# Tuning a minibinder against RNase R

The starting design was a 65-residue minibinder, modelled against the 3'-to-5' exoribonuclease RNase R from Enterococcaceae. Every structure and binding change here came from computation, not experiment.

Target: MKETMKTKILHFMENSPKKSFAMEDIAQNLGLEQSDDFKALVQTVATMEREQLVVFNKKGKVKLPSKQTLVEGTFHANERGFGFVTIDPEEDDVYIAKENTNYAIDGDLVAIEIIKTTDPAEDRGAEGKIVEIKQRSITQIVGEFQLFSEDEIAKTDLYGVITPKEKSYPGLKFWFQLSVFDQWMEIL

Starting binder: QTLLEKFKAAKKITVIIDMSKRLDPDDPNGLKGIYPVILILTDKKGKERIYKTNALIHIGPKPKN

A model of the two together, with the target as the first chain:
């Protein structure tokens, strides 16, 4: 099978220590510095971007699509709904706004995406959003069940909603679905 | 008698969700799963009856059909 220019470009970028490239960096490595060759390279990279094989950054350099670099840490909730993630006890925690908690509960092991990096000039710590709950810290939730009307059950396929008794779960709801009610047993 | 009929007859329903024993690993975000639950149904006379089942629980946003 013939190796395509796309394959050569991807191989170079994947094996380079650099993370972003000017067109000239790619051209030099691949021997495509002549004018017609450089035009073909630019057209090929444009095609690769349309195919989502590469992206351009804000400075117009080419890079591989970033796999989101997620960091793991422990979420510490506040009663107002925002919180912080501790990644390293020796470092400052990452702030998590209320809308970015992804329904994490205090003590959860979470994966976060950093959305605002530390800015020492502004005396500002990092801010992130929770993208995955890796492990729950709690083993049990106790709540009061509110049954939906038969019309709501038929429309939504939900029996009702469970509201936790503890106030440390502000706005967190647990929805009870009908489709698993086919087996139950009484405990005496 | 169906579980729905038991729910309709109850004055109060307490649910205990065993978060440690999630039975389906299919949701990588941990916002949906099948969990063992204990249901405590209190009737109008204050008598409690206890049931165990597995329930599909959605945590956080109300699911759409």
């Amino acid at each position: 099978m013939k190796e395509t220019m796309k394959t050569k470009i991807l191989h170079f970028m994947e094996n380079s220590p650099k993370k972003s490239f000017a067109m000239e960096d790619i051209a030099q490595n691949l021997g495509l510095e002549q004018s017609d060759d450089f035009k073909a390279l630019v057209q090929t990279v444009a095609t690769m971007e349309r195919e989502q094989l590469v992206v351009f950054n804000k400075k117009g350099k080419v890079k591989l699509p970033s796999k989101q670099t997620l960091v793991e840490g422990t979420f510490h909730a506040n009663e107002r709904g925002f919180g912080f993630v501790t990644i390293d006890p020796e470092e400052d925690d990452v702030y998590i706004a209320k809308e970015n908690t992804n329904y994490a509960i205090d003590g959860d092991l979470v994966a976060i995406e950093i959305i605002k990096t530390t800015d020492p000039a502004e005396d500002r710590g990092a801010e992130g959003k929770i993208v995955e709950i890796k492990q729950r810290s709690i083993t049990q939730i106790v709540g009061e069940f509110q049954l939906f009307s038969e019309d709501e059950i038929a429309k939504t396929d939900l029996y009702g909603v469970i509201t936790p008794k503890e106030k440390s779960y502000p706005g967190l709801k647990f929805w009870f679905q009908l489709s698993v009610f086919d087996q139950w047993m009484e405990i005496l | 008698q169906t579980l729905l009929e038991k729910f309709k007859a109850a004055k109060k329903i307490t649910v205990i969700i065993d978060m440690s024993k999630r039975l389906d690993p299919d949701d990588p975000n941990g916002l949906k799963g099948i969990y063992p639950v204990i249901l405590i149904l209190t009737d109008k006379k204050g008598k409690e009856r206890i049931y165990k089942t597995n329930a599909l629980i959605h945590i956080g946003p109300k699911p759409k059909n």

Residues numbered up to 65 are the binder's, and those above 100 the target's. The binder's first strand paired with the target from Ile141 to Phe145, while its third ran along Trp175, Gln177 and Met185. Its helix rested against Phe145, Leu147 and Trp184, and its tail lay across Trp175.

## p.Met19Leu + p.Arg22Lys + p.Leu56Ile

This mutant was predicted to be neutral, so the starting design remained the running best. In the loop, the shorter Leu19 kept methionine's backbone bond to Thr139 but lost Gln140 and Phe174. Ile56, on the third strand, added Leu178 and Ser179, perhaps compensating. Neither side chain at 22 engaged the target steadily.

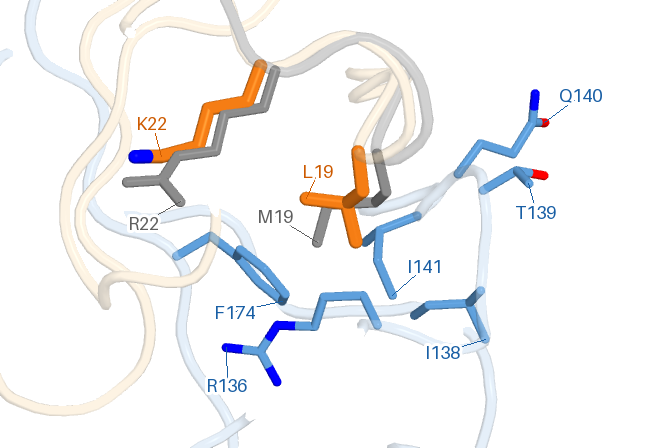
Changes p.Met19Leu and p.Arg22Lys near Thr139 and Phe174, with old side chains gray, new ones orange and target residues blue. Dashes in these pictures mark polar contacts in a single prediction; the description keeps to bonds found in a majority of the models.

## p.Phe7Leu + p.Met19Phe

Predicted binding was essentially unchanged, and neither change was kept. In the helix, Leu7 held Phe145 and Leu147 while trading Tyr159 for Phe181. Phe19 reproduced methionine's contacts, suggesting that this pocket accepts various hydrophobic shapes.

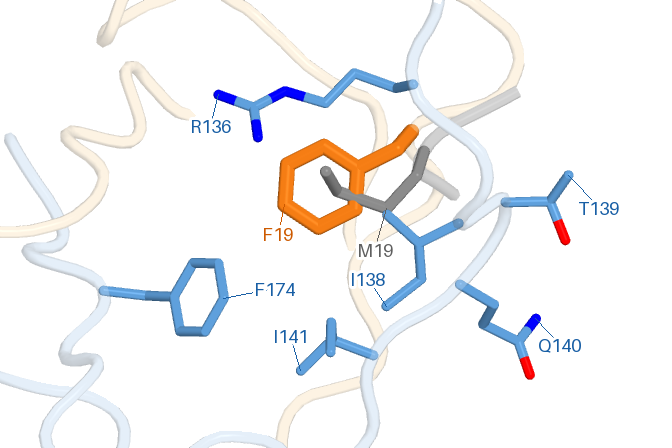
The p.Met19Phe site with Ile138, Ile141 and Phe174.

## p.Ile57Val + p.Ile59Asp + p.Lys62Trp

The mutant came out behind in the prediction. Both third-strand isoleucines had covered Phe174, with Ile57 also reaching Phe176 and Ile59 reaching Leu172; their replacements only grazed the target. Trp62 lost lysine's salt bridge to Glu152. Stripping a hydrophobic patch and putting a charge beside it was plausibly costly.

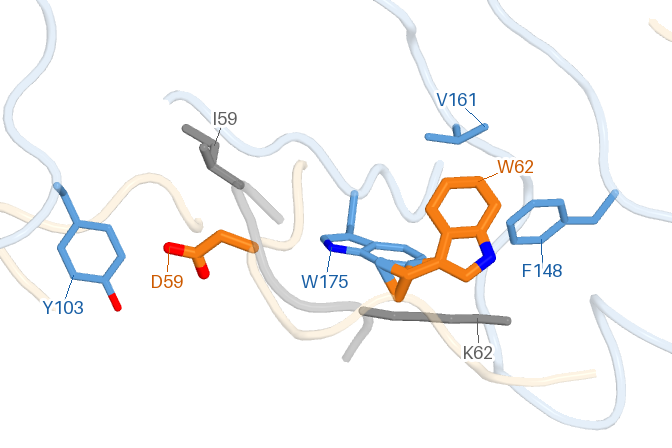
Changes p.Lys62Trp and p.Ile59Asp near Tyr103 and Trp175, with the old binder overlaid on the new pose.

## p.Phe7Leu + p.Leu31Asn + p.Thr53Val

Predicted binding was stronger, and this became the running best. Loop residue Leu31 had leaned against Tyr103, whereas the amide of Asn31 hydrogen-bonded to Asn102 and Arg136. On the third strand, Val53 gave up threonine's bond to the Gln183 backbone but added Phe176 alongside Trp184. Leu7 lost Tyr159. Matching a polar group to polar partners and a nonpolar one to aromatic rings may have helped, though no change was tested alone.

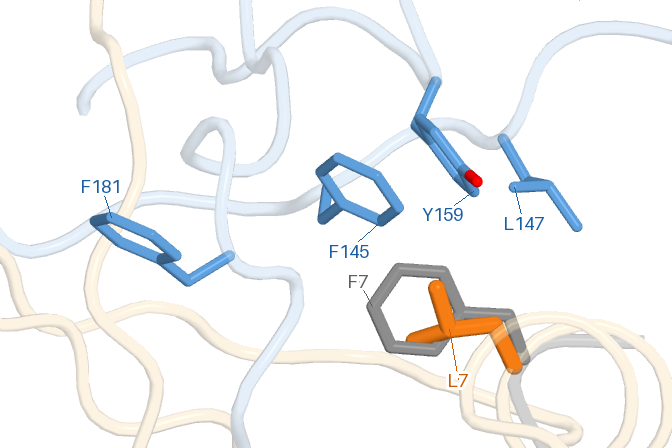
The p.Phe7Leu site with Phe145, Leu147 and Tyr159.

## p.Val15Asn + p.Ile17Phe

These first-strand changes were predicted to be deleterious. Asn15 added a hydrogen bond to the Gly143 backbone but lost valine's contact with Phe145. Phe17 kept isoleucine's partners, while nearby Ser20 lost its backbone bond to Thr139. A polar amide probably suited these hydrophobic surroundings poorly.

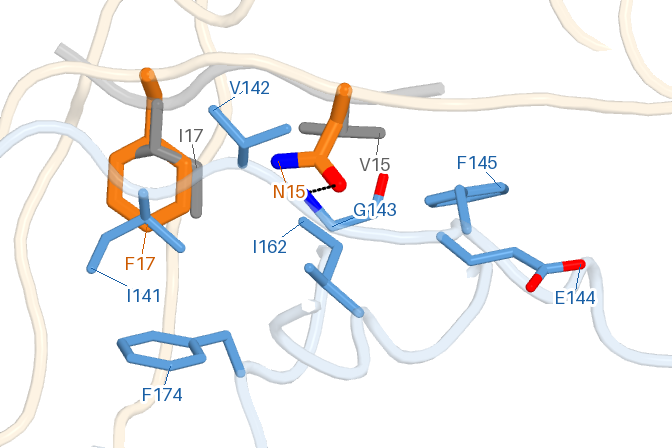
Changes p.Val15Asn and p.Ile17Phe among Ile141, Gly143, Phe145 and Phe174.

## p.Ile59Met + p.Pro61Ala + p.Asn65Tyr

Together, these were predicted to destabilize the complex. Met59 kept isoleucine's partners and added Ile105. Ala61 lost proline's contact with Tyr103 and its backbone bond to Trp175, while terminal Tyr65 exchanged a bond to Lys155 for one to Gln177. Greater flexibility at 59 and 61 may have outweighed the new contacts.

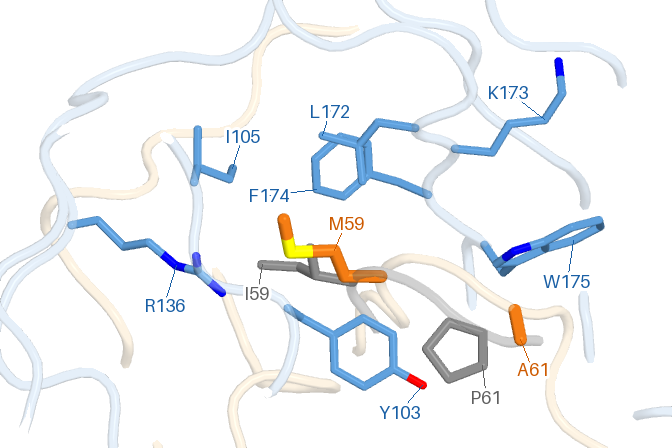
Changes p.Ile59Met and p.Pro61Ala near Tyr103, Ile105, Phe174 and Trp175.

## p.Lys12Arg + p.Lys62Arg

The prediction put this mutant level with the running best, which stayed in place. Arg12, on the first strand, no longer sat near the like-charged Lys165 but hardly engaged anything. Arg62 preserved the Glu152 salt bridge and Trp175 contact, as expected of another long, positive side chain.

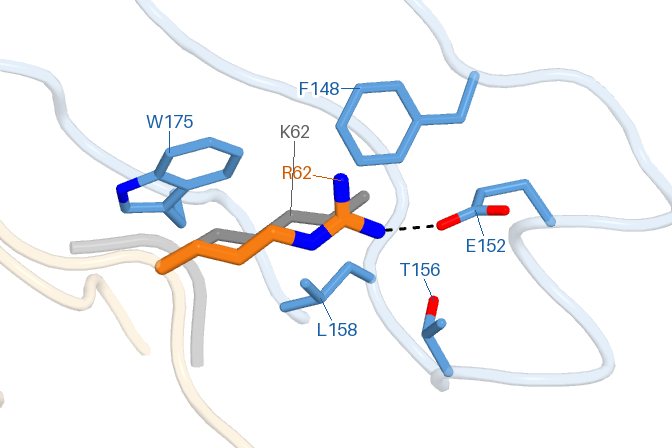
The p.Lys62Arg site with Phe148, Glu152 and Trp175.

## p.Asn31Lys + p.Lys62Ala

Here predicted binding was weaker. Lys31 touched Tyr103 but lacked asparagine's hydrogen bonds to Asn102 and Arg136. Ala62 was too short to reach Glu152, Leu158 or Trp175. Either loss could have accounted for the decline.

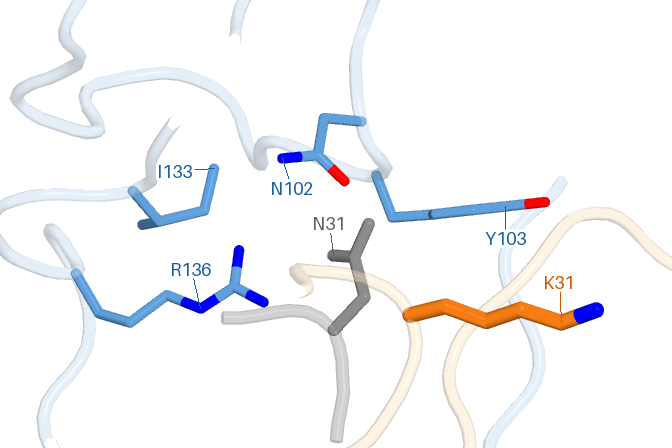
The p.Asn31Lys site with Asn102, Tyr103 and Arg136.

## p.Lys52Arg + p.Val53Pro

This pair fell behind in the prediction. Pro53 swapped Phe176 for Phe181, and the backbone bonds from position 52 to Met185 and from Ile50 to Ile187 disappeared. Proline lacks an amide hydrogen and constrains the backbone, so it probably distorted the strand pairing.

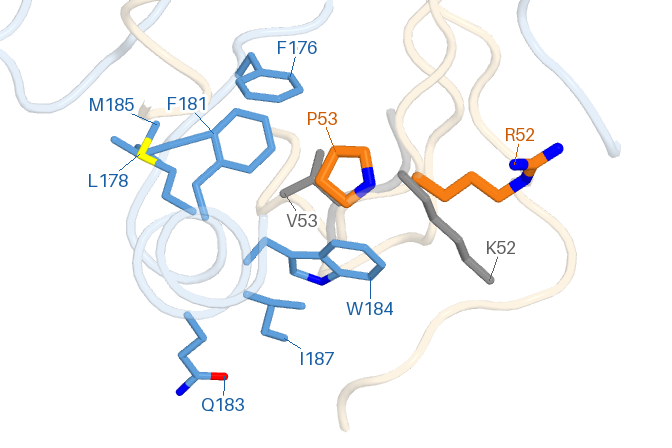
Changes p.Val53Pro and p.Lys52Arg near Phe176, Trp184 and Met185.

## p.Ile13Thr + p.Val53Lys + p.Asn54Asp

The predicted effect was deleterious. Thr13 retained isoleucine's contacts with Phe145, but Lys53 lost Phe176, and Asp54 lost asparagine's backbone bonds to Ser179. Placing charges along this largely aromatic surface may have loosened the third strand.

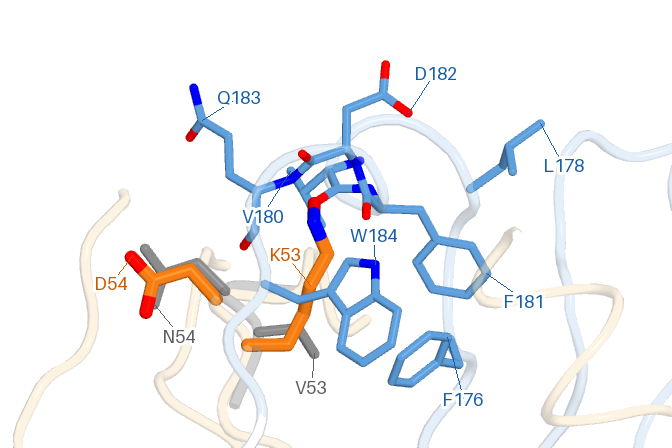
Changes p.Val53Lys and p.Asn54Asp near Phe176, Phe181 and Trp184.

## p.Lys52Val + p.Asn54Thr + p.Lys62His

This combination was neutral in the prediction and was not carried forward. Val52 and Thr54, both well suited to strands, preserved the backbone bonds and added contacts with Ile187 and Ser179, respectively. His62 lost the salt bridge but stayed against Leu158 and Trp175. The bridge seemed dispensable, unless the other changes made up for it.

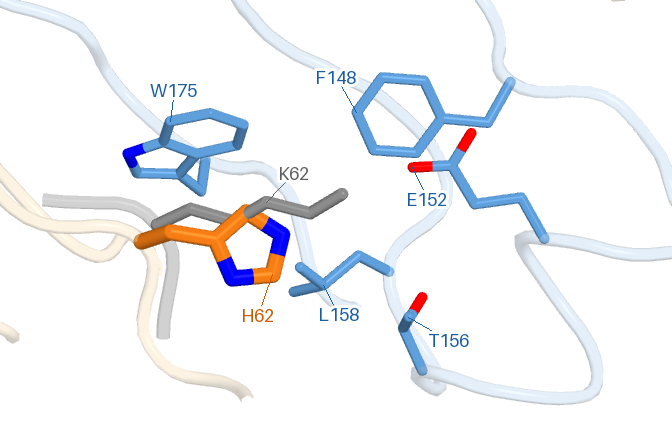
The p.Lys62His site with Glu152, Leu158 and Trp175.

## p.Gly30Leu + p.Pro61Glu

The mutant came out ahead in the prediction and became the running best. Gly30 had offered only a backbone bond to Arg136. Leu30 kept it and laid a side chain along Ile133, Lys134 and Gln135. Glu61 stayed against Tyr103 but lost the backbone bond to Trp175. The newly covered surface seemed the likelier source of the gain, although the changes were not separated.

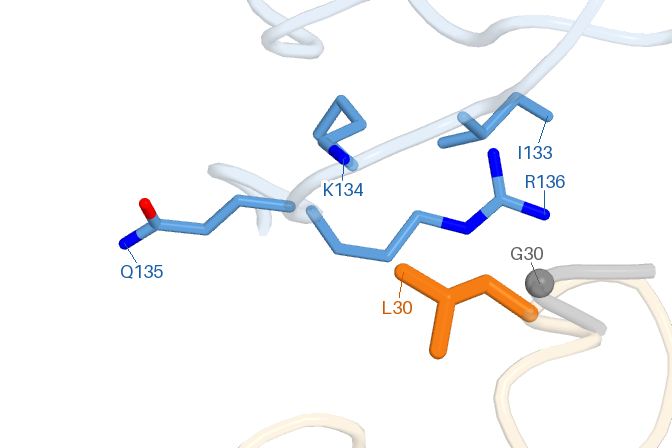
The p.Gly30Leu site with Ile133, Lys134, Gln135 and Arg136.

## p.Leu30Gly + p.His58Arg

Predicted binding weakened. Gly30 gained a backbone bond to Ile133 but surrendered leucine's side-chain contacts. On the third strand, Arg58 matched histidine's interactions with Trp175 and Gln177. That supported a role for Leu30, without excluding a cost from arginine.

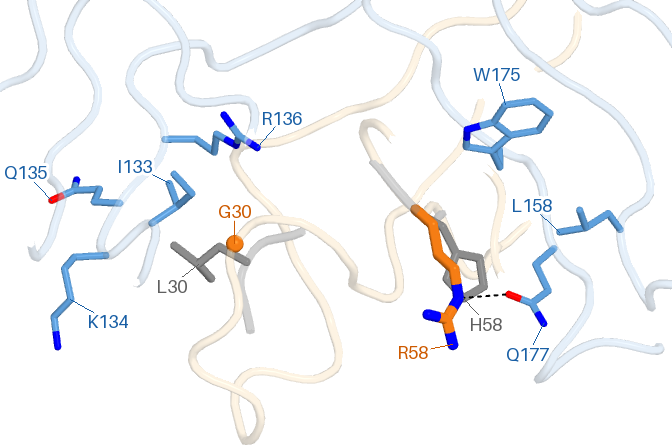
Changes p.His58Arg and p.Leu30Gly with Ile133, Gln135, Trp175 and Gln177.

## p.Gln1Ile + p.Val53Phe

These changes were predicted to destabilize the complex. The first residue only brushed Trp184 in either form. Phe53 kept valine's partners and added Phe181, so the contacts did not explain the decline; the larger ring may have fitted awkwardly.

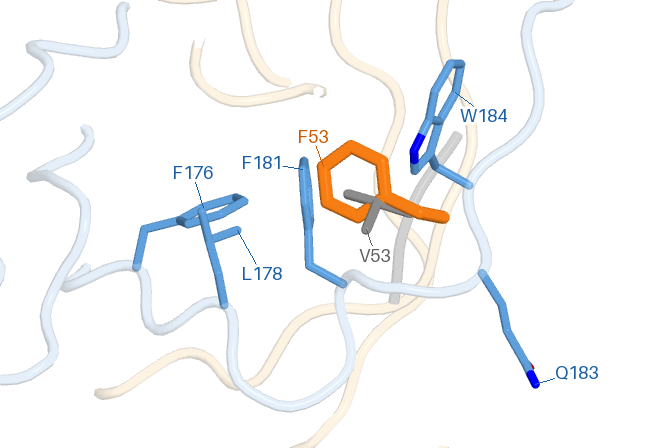
The p.Val53Phe site with Phe176, Phe181 and Trp184.

## p.Tyr51Arg + p.Ile59Val

The prediction placed this mutant behind the running best. On the third strand, Arg51 kept Trp184 but lost tyrosine's contact with Glu186, despite its complementary charge. Val59 still reached Leu172 and Phe174. Losing an aromatic ring and a methylene group may have thinned the packing.

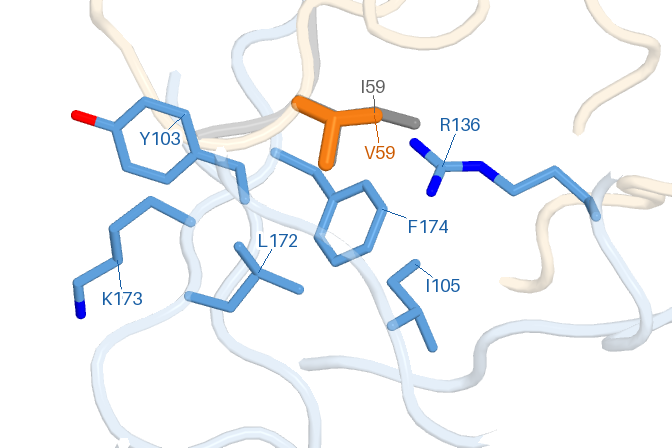
The p.Ile59Val site with Leu172 and Phe174.

## p.Val15His + p.His58Val

Predicted binding was much weaker. His15 kept valine's partners and reached Phe176, while Leu7 lost Phe145 and Val53 lost Phe176, suggesting that the bulkier, polar ring displaced its neighbours. Val58 retained the backbone bond to Trp175 but lost histidine's contact with that residue's ring and its hydrogen bond to Gln177.

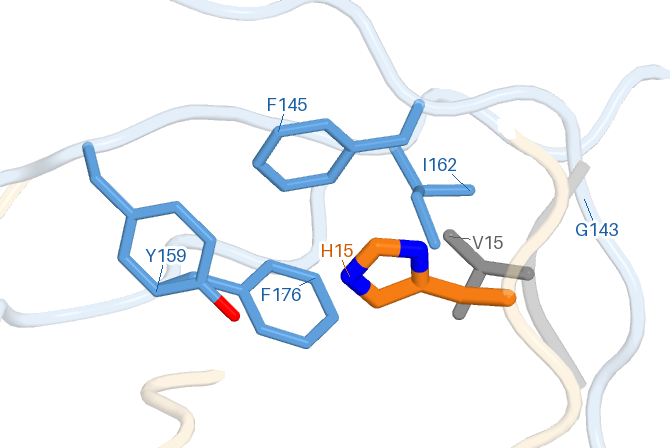
The p.Val15His site with Phe145, Ile162 and Phe176.

## What the target wants

The best design carried p.Phe7Leu + p.Gly30Leu + p.Leu31Asn + p.Thr53Val + p.Pro61Glu. Its predicted binding was much stronger than the starting design's, with a confidently modelled interface.

Final binder: QTLLEKLKAAKKITVIIDMSKRLDPDDPNLNKGIYPVILILTDKKGKERIYKVNALIHIGEKPKN

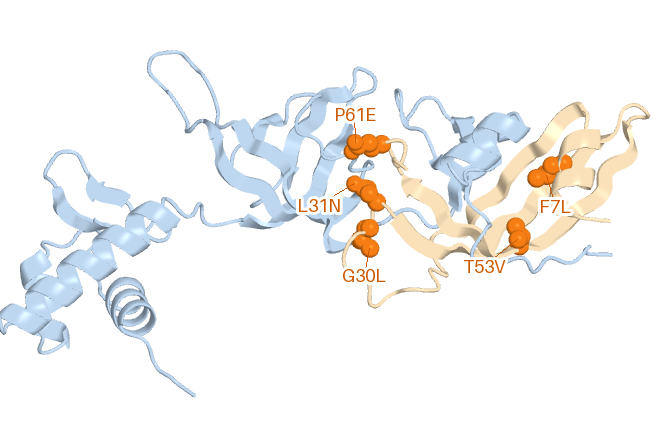
The final complex, with the target pale blue, the binder pale orange and the changed side chains as orange spheres.

Because changes came in groups, preferences at single positions remained inferences. The predictions favored intact backbone pairing along the binder's first and third strands, backed by aliphatic side chains: valine at 15 against Phe145 and Ile162, valine at 53 against Phe176 and Trp184, and isoleucines at 17, 57 and 59 around Phe174.

Around that core, they favored leucine at 30 beside Ile133, asparagine at 31 for Asn102 and Arg136, tyrosine at 51 against Trp184, and histidine at 58 against Trp175. Position 62 accepted lysine, arginine or histidine, and positions 7 and 19 tolerated different hydrophobic residues.

The predictions argued against polar residues at 15, proline, charge or extra bulk at 53, an acid at 59, and alanine or tryptophan at 62.